# A nanobody against a Listeria FeS cluster biogenesis protein

The target was an FeS cluster biogenesis domain-containing protein from Listeria: MRIEVSKEAAEKILNKKPDGAKLILNLNDGAGKFSDLAGSCSLDLAFDLVFVDSDEDLHEYTAEVDSDIGTFYMKPYSLDYLDQENHLRVSSMGMLVLSGTYSGIISGNVPVKDKTTMTKH

The starting binder was a nanobody (VHH): QVQLQESGGGLVQAGGSLRLSCAAAGRTFSINDMGWFRQAPGKEREFVGTMSFTRGILYYADSVKGRFIISRDNAKNTVYLQMNSLKPEDTAVYYCAAFTRDTETGRLRIYWGQGTQVTVSS

Modelled complex:
């Protein structure tokens, strides 16, 4: 299982990523340390991209998926929603889009969030 | 749309067992995964375990592996959580969840039950 990251997507992500931060591809379902949705009886699900410190406890994010920009850490059960071959690209509107070769668009807007120690405030 | 109803919560002594049930209704053919999450007061909602209906794969949180067992009935509309060797730290509201995927658009959704309280006394 792999994520191909376009040149444009890689630039957009790496320009925002603190040096040494780990990359979380998070199914934002309201569960886990880096999910921020809660209290709703149903939700549209999307993946978001989260930067965390290199020493962060990734207790629930133990799955690893290779990419052109390094390892994406994921919740193991969220692998069900990826293909074997996936793509992270930038749309004409400037948003990150996650897609699978078989599935098509998985998340039409992948927000980037910084949860490194610089965000303690 | 999918509706979920949990049952089977209650008060139990440490070392005891409890079995939760979750019945799904509505557009159940769209369900990809079902599973269990839990939330203690003042804590984030945490993953407990899920079953993939399409692949038959089970996922468990490390904290419950070997103690909790997810199963499904033959009718495919009900999942269970058998909780064994219960500890006080298992005390939480337990939520059933269903993950759906639209086969035409690929759109993902999660549906939550209202929760059932499990209290494990020392």
């Amino acid at each position: 299982m792999r994520i191909e990251v376009s040149k444009e997507a890689a630039e957009k992500i790496l320009n925002k990523k603190p040096d040494g931060a780990k990359l979380i591809l998070n199914l934002n379902d309201g569960a886990g340390k880096f999910s921020d949705l809660a209290g709703s009886c149903s939700l549209d699900l999307a993946f978001d991209l989260v930067f965390v410190d290199s020493d962060e406890d990734l207790h629930e994010y133990t799955a690893e998926v290779d990419s052109d920009i390094g390892t994406f850490y994921m919740k193991p059960y969220s692998l069900d929603y990826l293909d074997q071959e996936n793509h992270l690209r930038v749309s004409s509107m400037g948003m990150l889009v996650l897609s699978g070769t078989y599935s098509g668009i998985i998340s039409g807007n992948v927000p980037v969030k910084d949860k490194t120690t610089m965000t303690k405030h | 749309q999918v509706q979920l109803q949990e049952s089977g919560g209650g008060l139990v002594q440490a070392g005891g067992s409890l079995r939760l049930s979750c019945a799904a209704a509505g557009r159940t053919f769209s369900i990809n995964d079902m599973g269990w999450f839990r939330q203690a007061p003042g804590k984030e909602r945490e993953f407990v375990g899920t079953m993939s209906f399409t692949r038959g794969i089970l996922y468990y949180a490390d904290s419950v592996k070997g103690r909790f067992i997810i199963s499904r009935d033959n009718a495919k509309n009900t999942v269970y959580l058998q909780m064994n060797s219960l500890k006080p730290e298992d005390t939480a509201v337990y939520y059933c969840a269903a993950f759906t995927r639209d086969t035409e658009t690929g759109r993902l959704r999660i549906y939550w039950g209202q929760g059932t309280q499990v209290t494990v006394s020392s």

The site combined a helical patch bearing target Tyr77, Asp80 and Tyr81 with loops around Asp29 and from Gly39 to Leu45, mixing hydrophobic side chains, acids and exposed backbone. The nanobody's binding loops CDR1 and CDR2 faced the helix, CDR3 ran along target Ser42 to Leu45, and framework residues also made contact.

Numbering is sequential along each chain and follows no antibody scheme. Every structure and outcome here was predicted, and none was measured. Each variant was made from the current lead, initially the starting design, and compared with it.

## The CDR3 backbone and the target helix

With binder Leu108→Lys + Ile110→Leu, the modelled interaction got weaker. The original CDR3 residues had both packed against target Leu45 and formed backbone hydrogen bonds with Leu45 and Leu43, respectively. Lys108 turned to target Ser103, while Leu110 only grazed the loop. Losing the backbone pairing probably mattered, though neither substitution was tested alone.

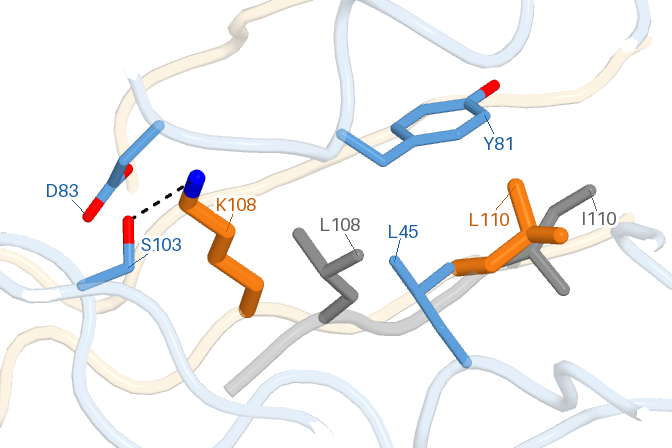
Leu108→Lys + Ile110→Leu near target Leu45, Tyr81 and Ser103, with the old binder laid onto the new pose, old side chains gray, new ones orange and target residues blue. The close-ups each come from a single predicted structure, whose polar contacts are dashed; the text counts only contacts that most of the models share.

Asp33→Val + Arg101→Pro ranked far lower. In CDR1, Asp33 had hydrogen-bonded to target Tyr81 while sitting near the like charge of Asp80; Arg101 in CDR3 had only brushed the target. The variant could not be placed reliably, so its contacts offered no explanation, although proline may have distorted CDR3.

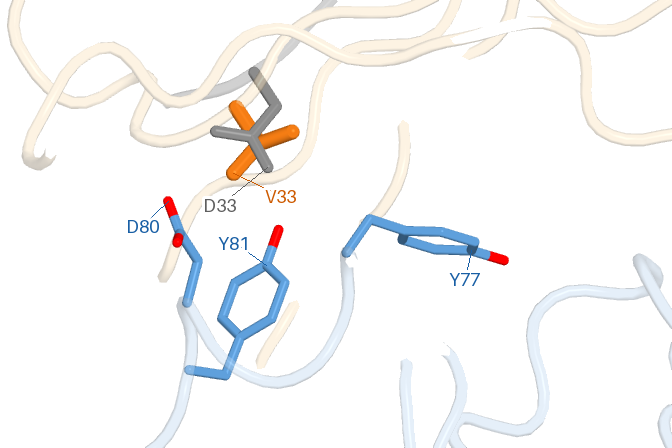
Asp33→Val beside target Tyr77, Asp80 and Tyr81.

Thr50→Trp, in CDR2, ranked worse. Threonine had scarcely reached target Tyr77, whereas tryptophan packed against it. That added contact does not explain the result; perhaps the large ring was hard to accommodate.

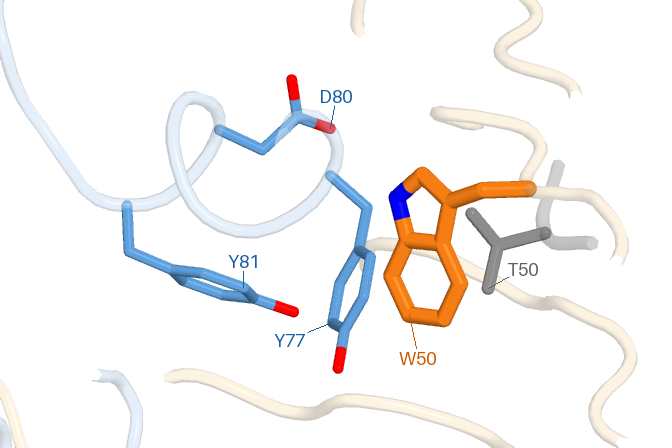
Thr50→Trp with target Tyr77, Asp80 and Tyr81.

## CDR3 side chains and the target loops

Arg109→Ser + Ile110→Val left the ranking about the same. Serine replaced arginine's salt bridge to target Asp44 with a hydrogen bond, and valine preserved both the backbone bond to Leu43 and the packing against Leu43 and Leu45. The salt bridge therefore looked dispensable.

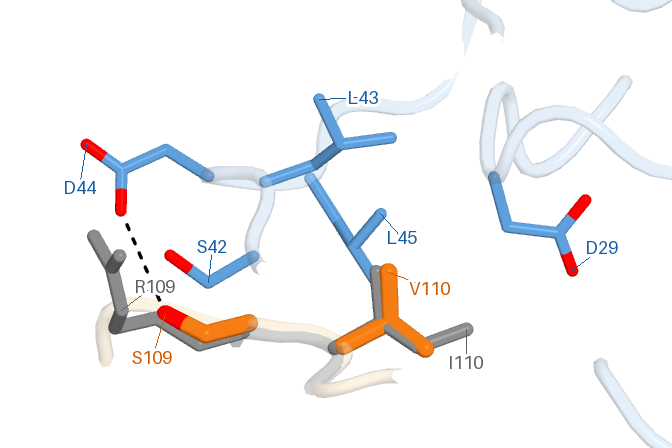
Arg109→Ser + Ile110→Val along target Ser42, Leu43, Asp44 and Leu45.

Arg101→Lys made no appreciable difference. Arginine had lightly touched target Asp80, Tyr81, Ser103 and Ile106, and lysine just reached Ser103. Keeping the charge at a peripheral position presumably changed little.

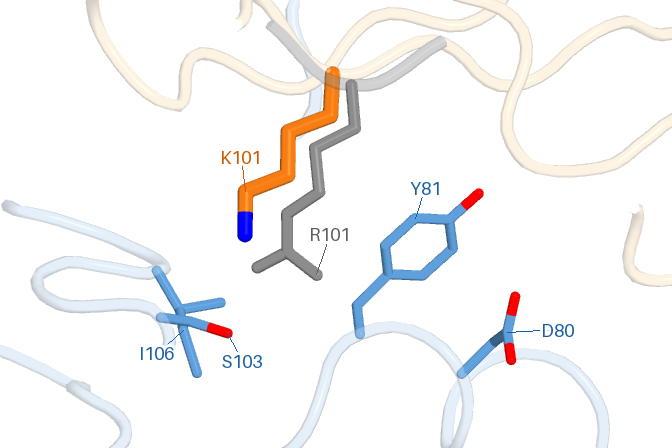
Arg101→Lys near target Asp80, Tyr81, Ser103 and Ile106.

Phe99→Tyr + Ile110→Val ranked higher and became the current lead. Tyr99 retained the ring's packing against target Leu45, Tyr77 and Tyr81, added Leu27 and Asp29, and hydrogen-bonded to Asp29. Val110 kept isoleucine's contacts. A hydroxyl suits a hydrophobic patch edged by an acid, which may explain the gain, but the credit belongs to the pair.

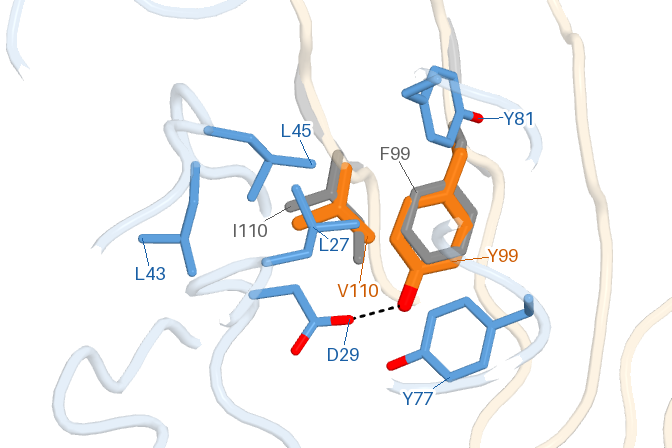
Phe99→Tyr + Ile110→Val among target Leu27, Asp29, Leu43, Leu45, Tyr77 and Tyr81.

## Around target Asp80

Arg55→Glu ranked about level with the current lead. This CDR2 position lost its salt bridge to target Asp80 and kept no steady contact. Binder Tyr59 took over from Ser52 in hydrogen-bonding to Asp80, so local rearrangement may have cushioned the charge reversal.

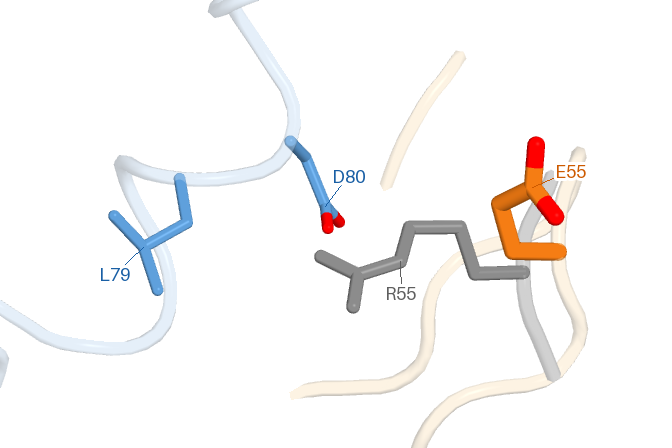
Arg55→Glu beside target Leu79 and Asp80.

Asp33→Tyr + Tyr99→Glu ranked far worse, and no dependable complex emerged. Asp33 had rested against target Asp80, and Tyr99 in the largely hydrophobic patch beside Asp29. Glutamate would remove that ring and bring two acids together, though the extra bulk at position 33 could also have been responsible.

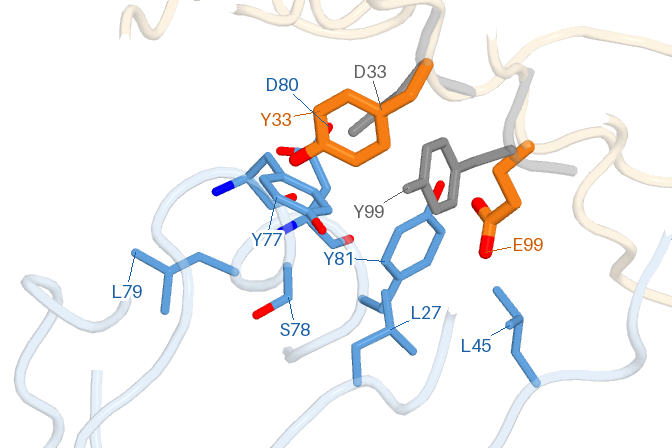
Asp33→Tyr + Tyr99→Glu laid onto the earlier design's pose, near target Leu27, Leu45, Tyr77, Asp80 and Tyr81.

With Asp33→Met, the modelled interaction got stronger, and this variant became the current lead. Methionine kept the packing against target Asp80 and also reached Tyr77, while binder Thr100 gained a backbone hydrogen bond to target Tyr81. A flexible, neutral side chain probably filled the space without aspartate's charge repulsion.

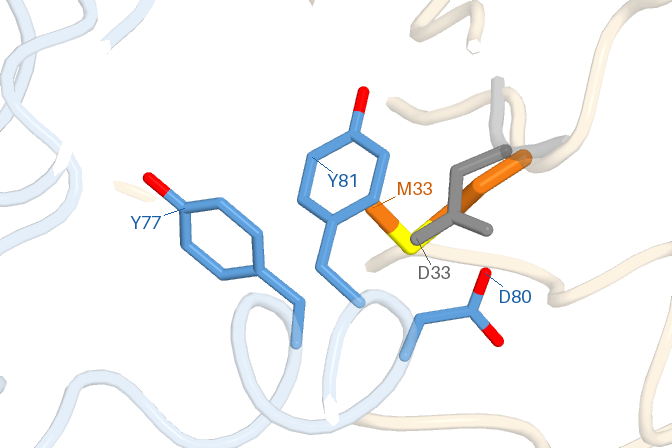
Asp33→Met with target Tyr77, Asp80 and Tyr81.

## CDR3 between target Leu45 and Ile106

Tyr99→Pro + Arg101→Ser ranked much lower and gave no trustworthy binding arrangement. In the current lead, Arg101 had hydrogen-bonded to the backbone of target Ser103 and Ile105. Serine probably lacked that reach, while proline removed Tyr99's aromatic ring and may have bent CDR3. These effects could not be separated.

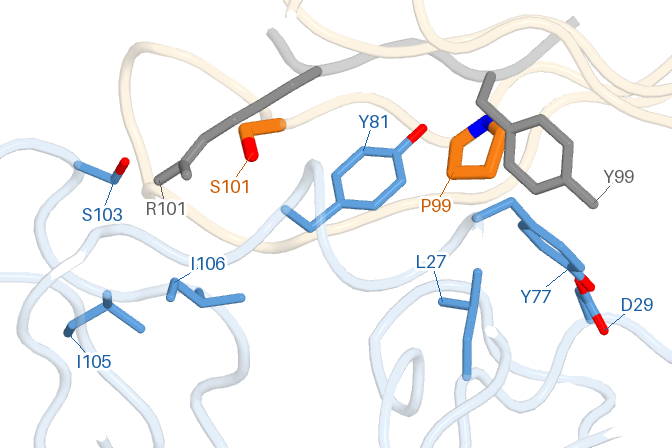
Tyr99→Pro + Arg101→Ser near target Asp29, Tyr77, Tyr81, Ser103 and Ile105.

Arg101→Thr + Val110→Phe weakened the modelled interaction. Threonine lost arginine's bonds to target Ser103 and Ile105. Phe110 kept the backbone bond to target Leu43 but packed against Asp29 and Leu45 instead of Leu43 and Leu45. Several framework contacts also disappeared, including binder Arg45's backbone bond to target Gly32, suggesting that the nanobody had shifted.

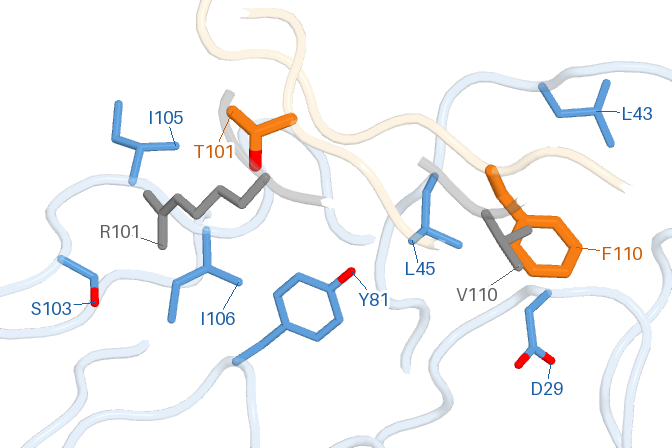
Arg101→Thr + Val110→Phe with target Asp29, Leu43, Leu45, Ser103 and Ile105.

After Gly106→Ser + Leu108→His, the ranking was essentially unchanged. Serine only skimmed target Ile105, where glycine had made no lasting contact. Histidine reproduced leucine's backbone bond to target Leu45 and its packing against Leu45 and Tyr81, so a more polar residue could apparently serve here.

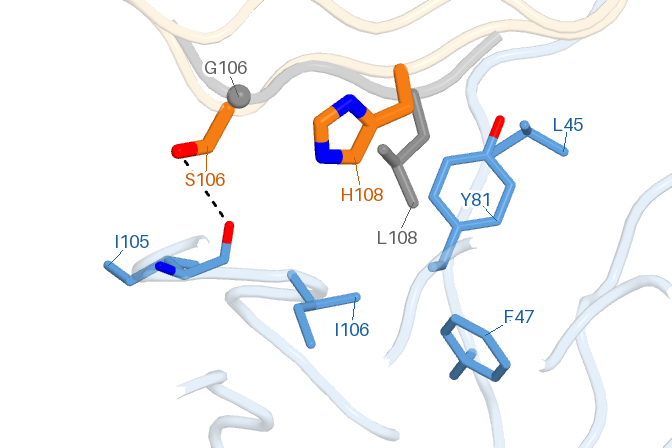
Gly106→Ser + Leu108→His near target Leu45, Tyr81 and Ile105.

Leu108→Asn + Arg109→Gly ranked better and was carried forward as the current lead. Asn108 kept leucine's contacts and added a hydrogen bond to the backbone of target Ile106. Gly109 gave up arginine's bonds to target Ser42 and Asp44, while binder Val110 gained a backbone bond to Ser42 and binder Tyr111 settled against Cys41 and Leu43. Glycine's flexibility may have let CDR3 reseat, but neither substitution was isolated.

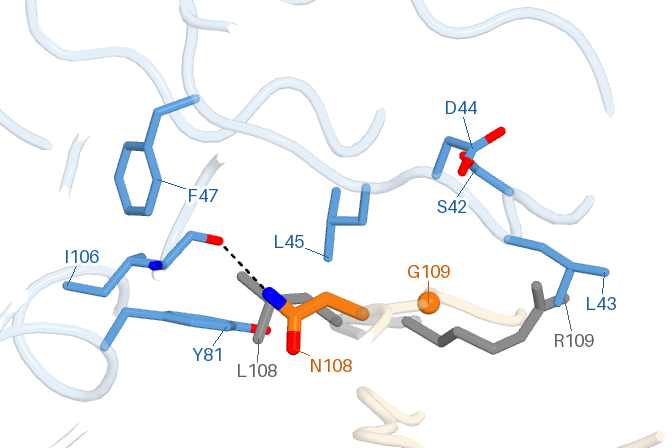
Leu108→Asn + Arg109→Gly beside target Ser42, Asp44, Leu45, Tyr81 and Ile106.

## Hydrophobic contacts of CDR3 and CDR2

Val110→Glu ranked far below the current lead. Valine had packed against target Asp29 and Leu45, whereas the variant found no reliable placement. The likely cause was a negative charge forced against both a hydrophobic side chain and another acid.

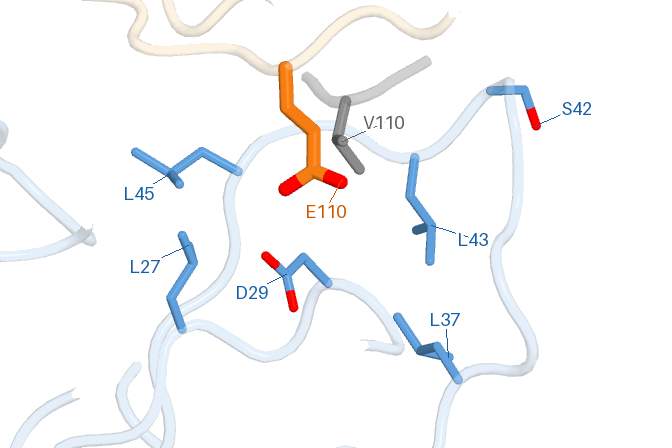
Val110→Glu among target Leu27, Asp29, Leu37, Leu43 and Leu45.

Tyr59→Ile + Tyr111→Ile ranked much like the current lead. In CDR2, isoleucine covered target Pro76 and Tyr77 as tyrosine had, suggesting that an aromatic ring was unnecessary there. Ile111 lost tyrosine's packing against target Cys41 and Leu43, with no evident net cost.

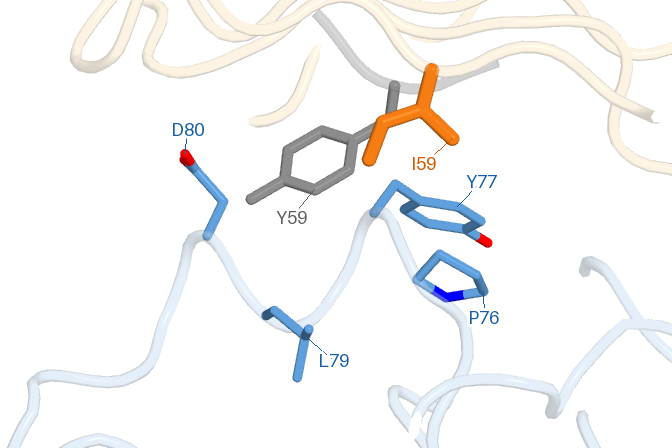
Tyr59→Ile beside target Pro76 and Tyr77.

Tyr99→Phe + Asn108→Ile left the modelled interaction about as strong as before. Phe99 lost the hydrogen bond to target Asp29 but added packing against Tyr77 and Tyr81. Ile108 lost the bonds to target Leu45 and Ile106 while reaching the target's Phe47. Extra packing, together with new hydrogen bonds elsewhere, may have offset the losses.

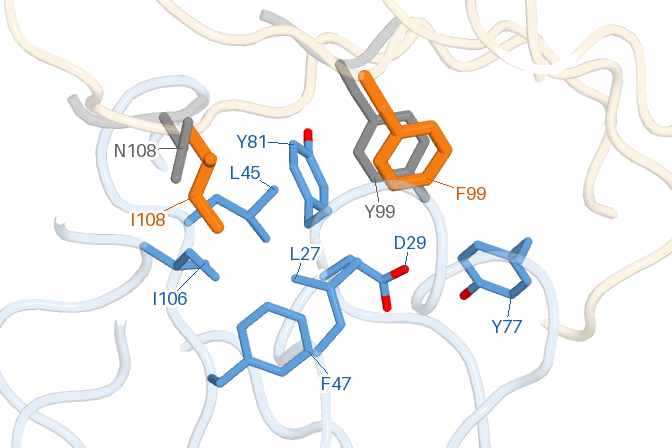
Tyr99→Phe + Asn108→Ile among target Asp29, Leu45, Phe47, Tyr77, Tyr81 and Ile106.

## The whole interface

The best design carried Asp33→Met + Phe99→Tyr + Leu108→Asn + Arg109→Gly + Ile110→Val. It ranked far higher than the start, and its interface was predicted with confidence.

Its sequence was: QVQLQESGGGLVQAGGSLRLSCAAAGRTFSINMMGWFRQAPGKEREFVGTMSFTRGILYYADSVKGRFIISRDNAKNTVYLQMNSLKPEDTAVYYCAAYTRDTETGRNGVYWGQGTQVTVSS

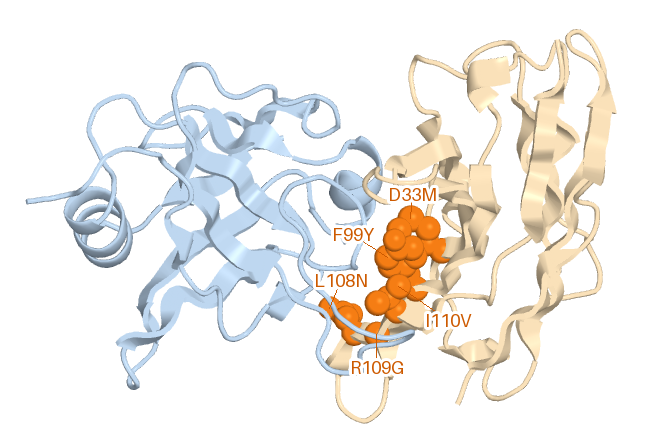
The final complex, with the target pale blue, the binder pale orange and side chains that differ from the start as orange spheres.

The predictions favored a binder whose CDR3 paired with the backbone of target Ser40 to Leu45, through binder positions 108, 110 and neighbouring framework Trp112. They favored an aromatic ring, tyrosine or phenylalanine, at binder 99 and a compact branched hydrophobe, valine or isoleucine, at 110. Position 108 accepted varied side chains that stayed against target Leu45 and Tyr81, and did well as asparagine beside Gly109.

At the helix, neutral methionine was preferred to aspartate at binder 33, and either tyrosine or isoleucine served at 59. Binder Phe37 and Phe47 also covered target Tyr77 but were never varied. The salt bridges from binder Arg55 and Arg109 appeared expendable.

The clearest things to avoid, by these predictions, were acids at binder 33 or 110, each facing a target aspartate, and tryptophan at 50. Proline at 99 or 101, glutamate at 99, lysine at 108 and phenylalanine at 110 also deserve caution, although each was seen only alongside another substitution.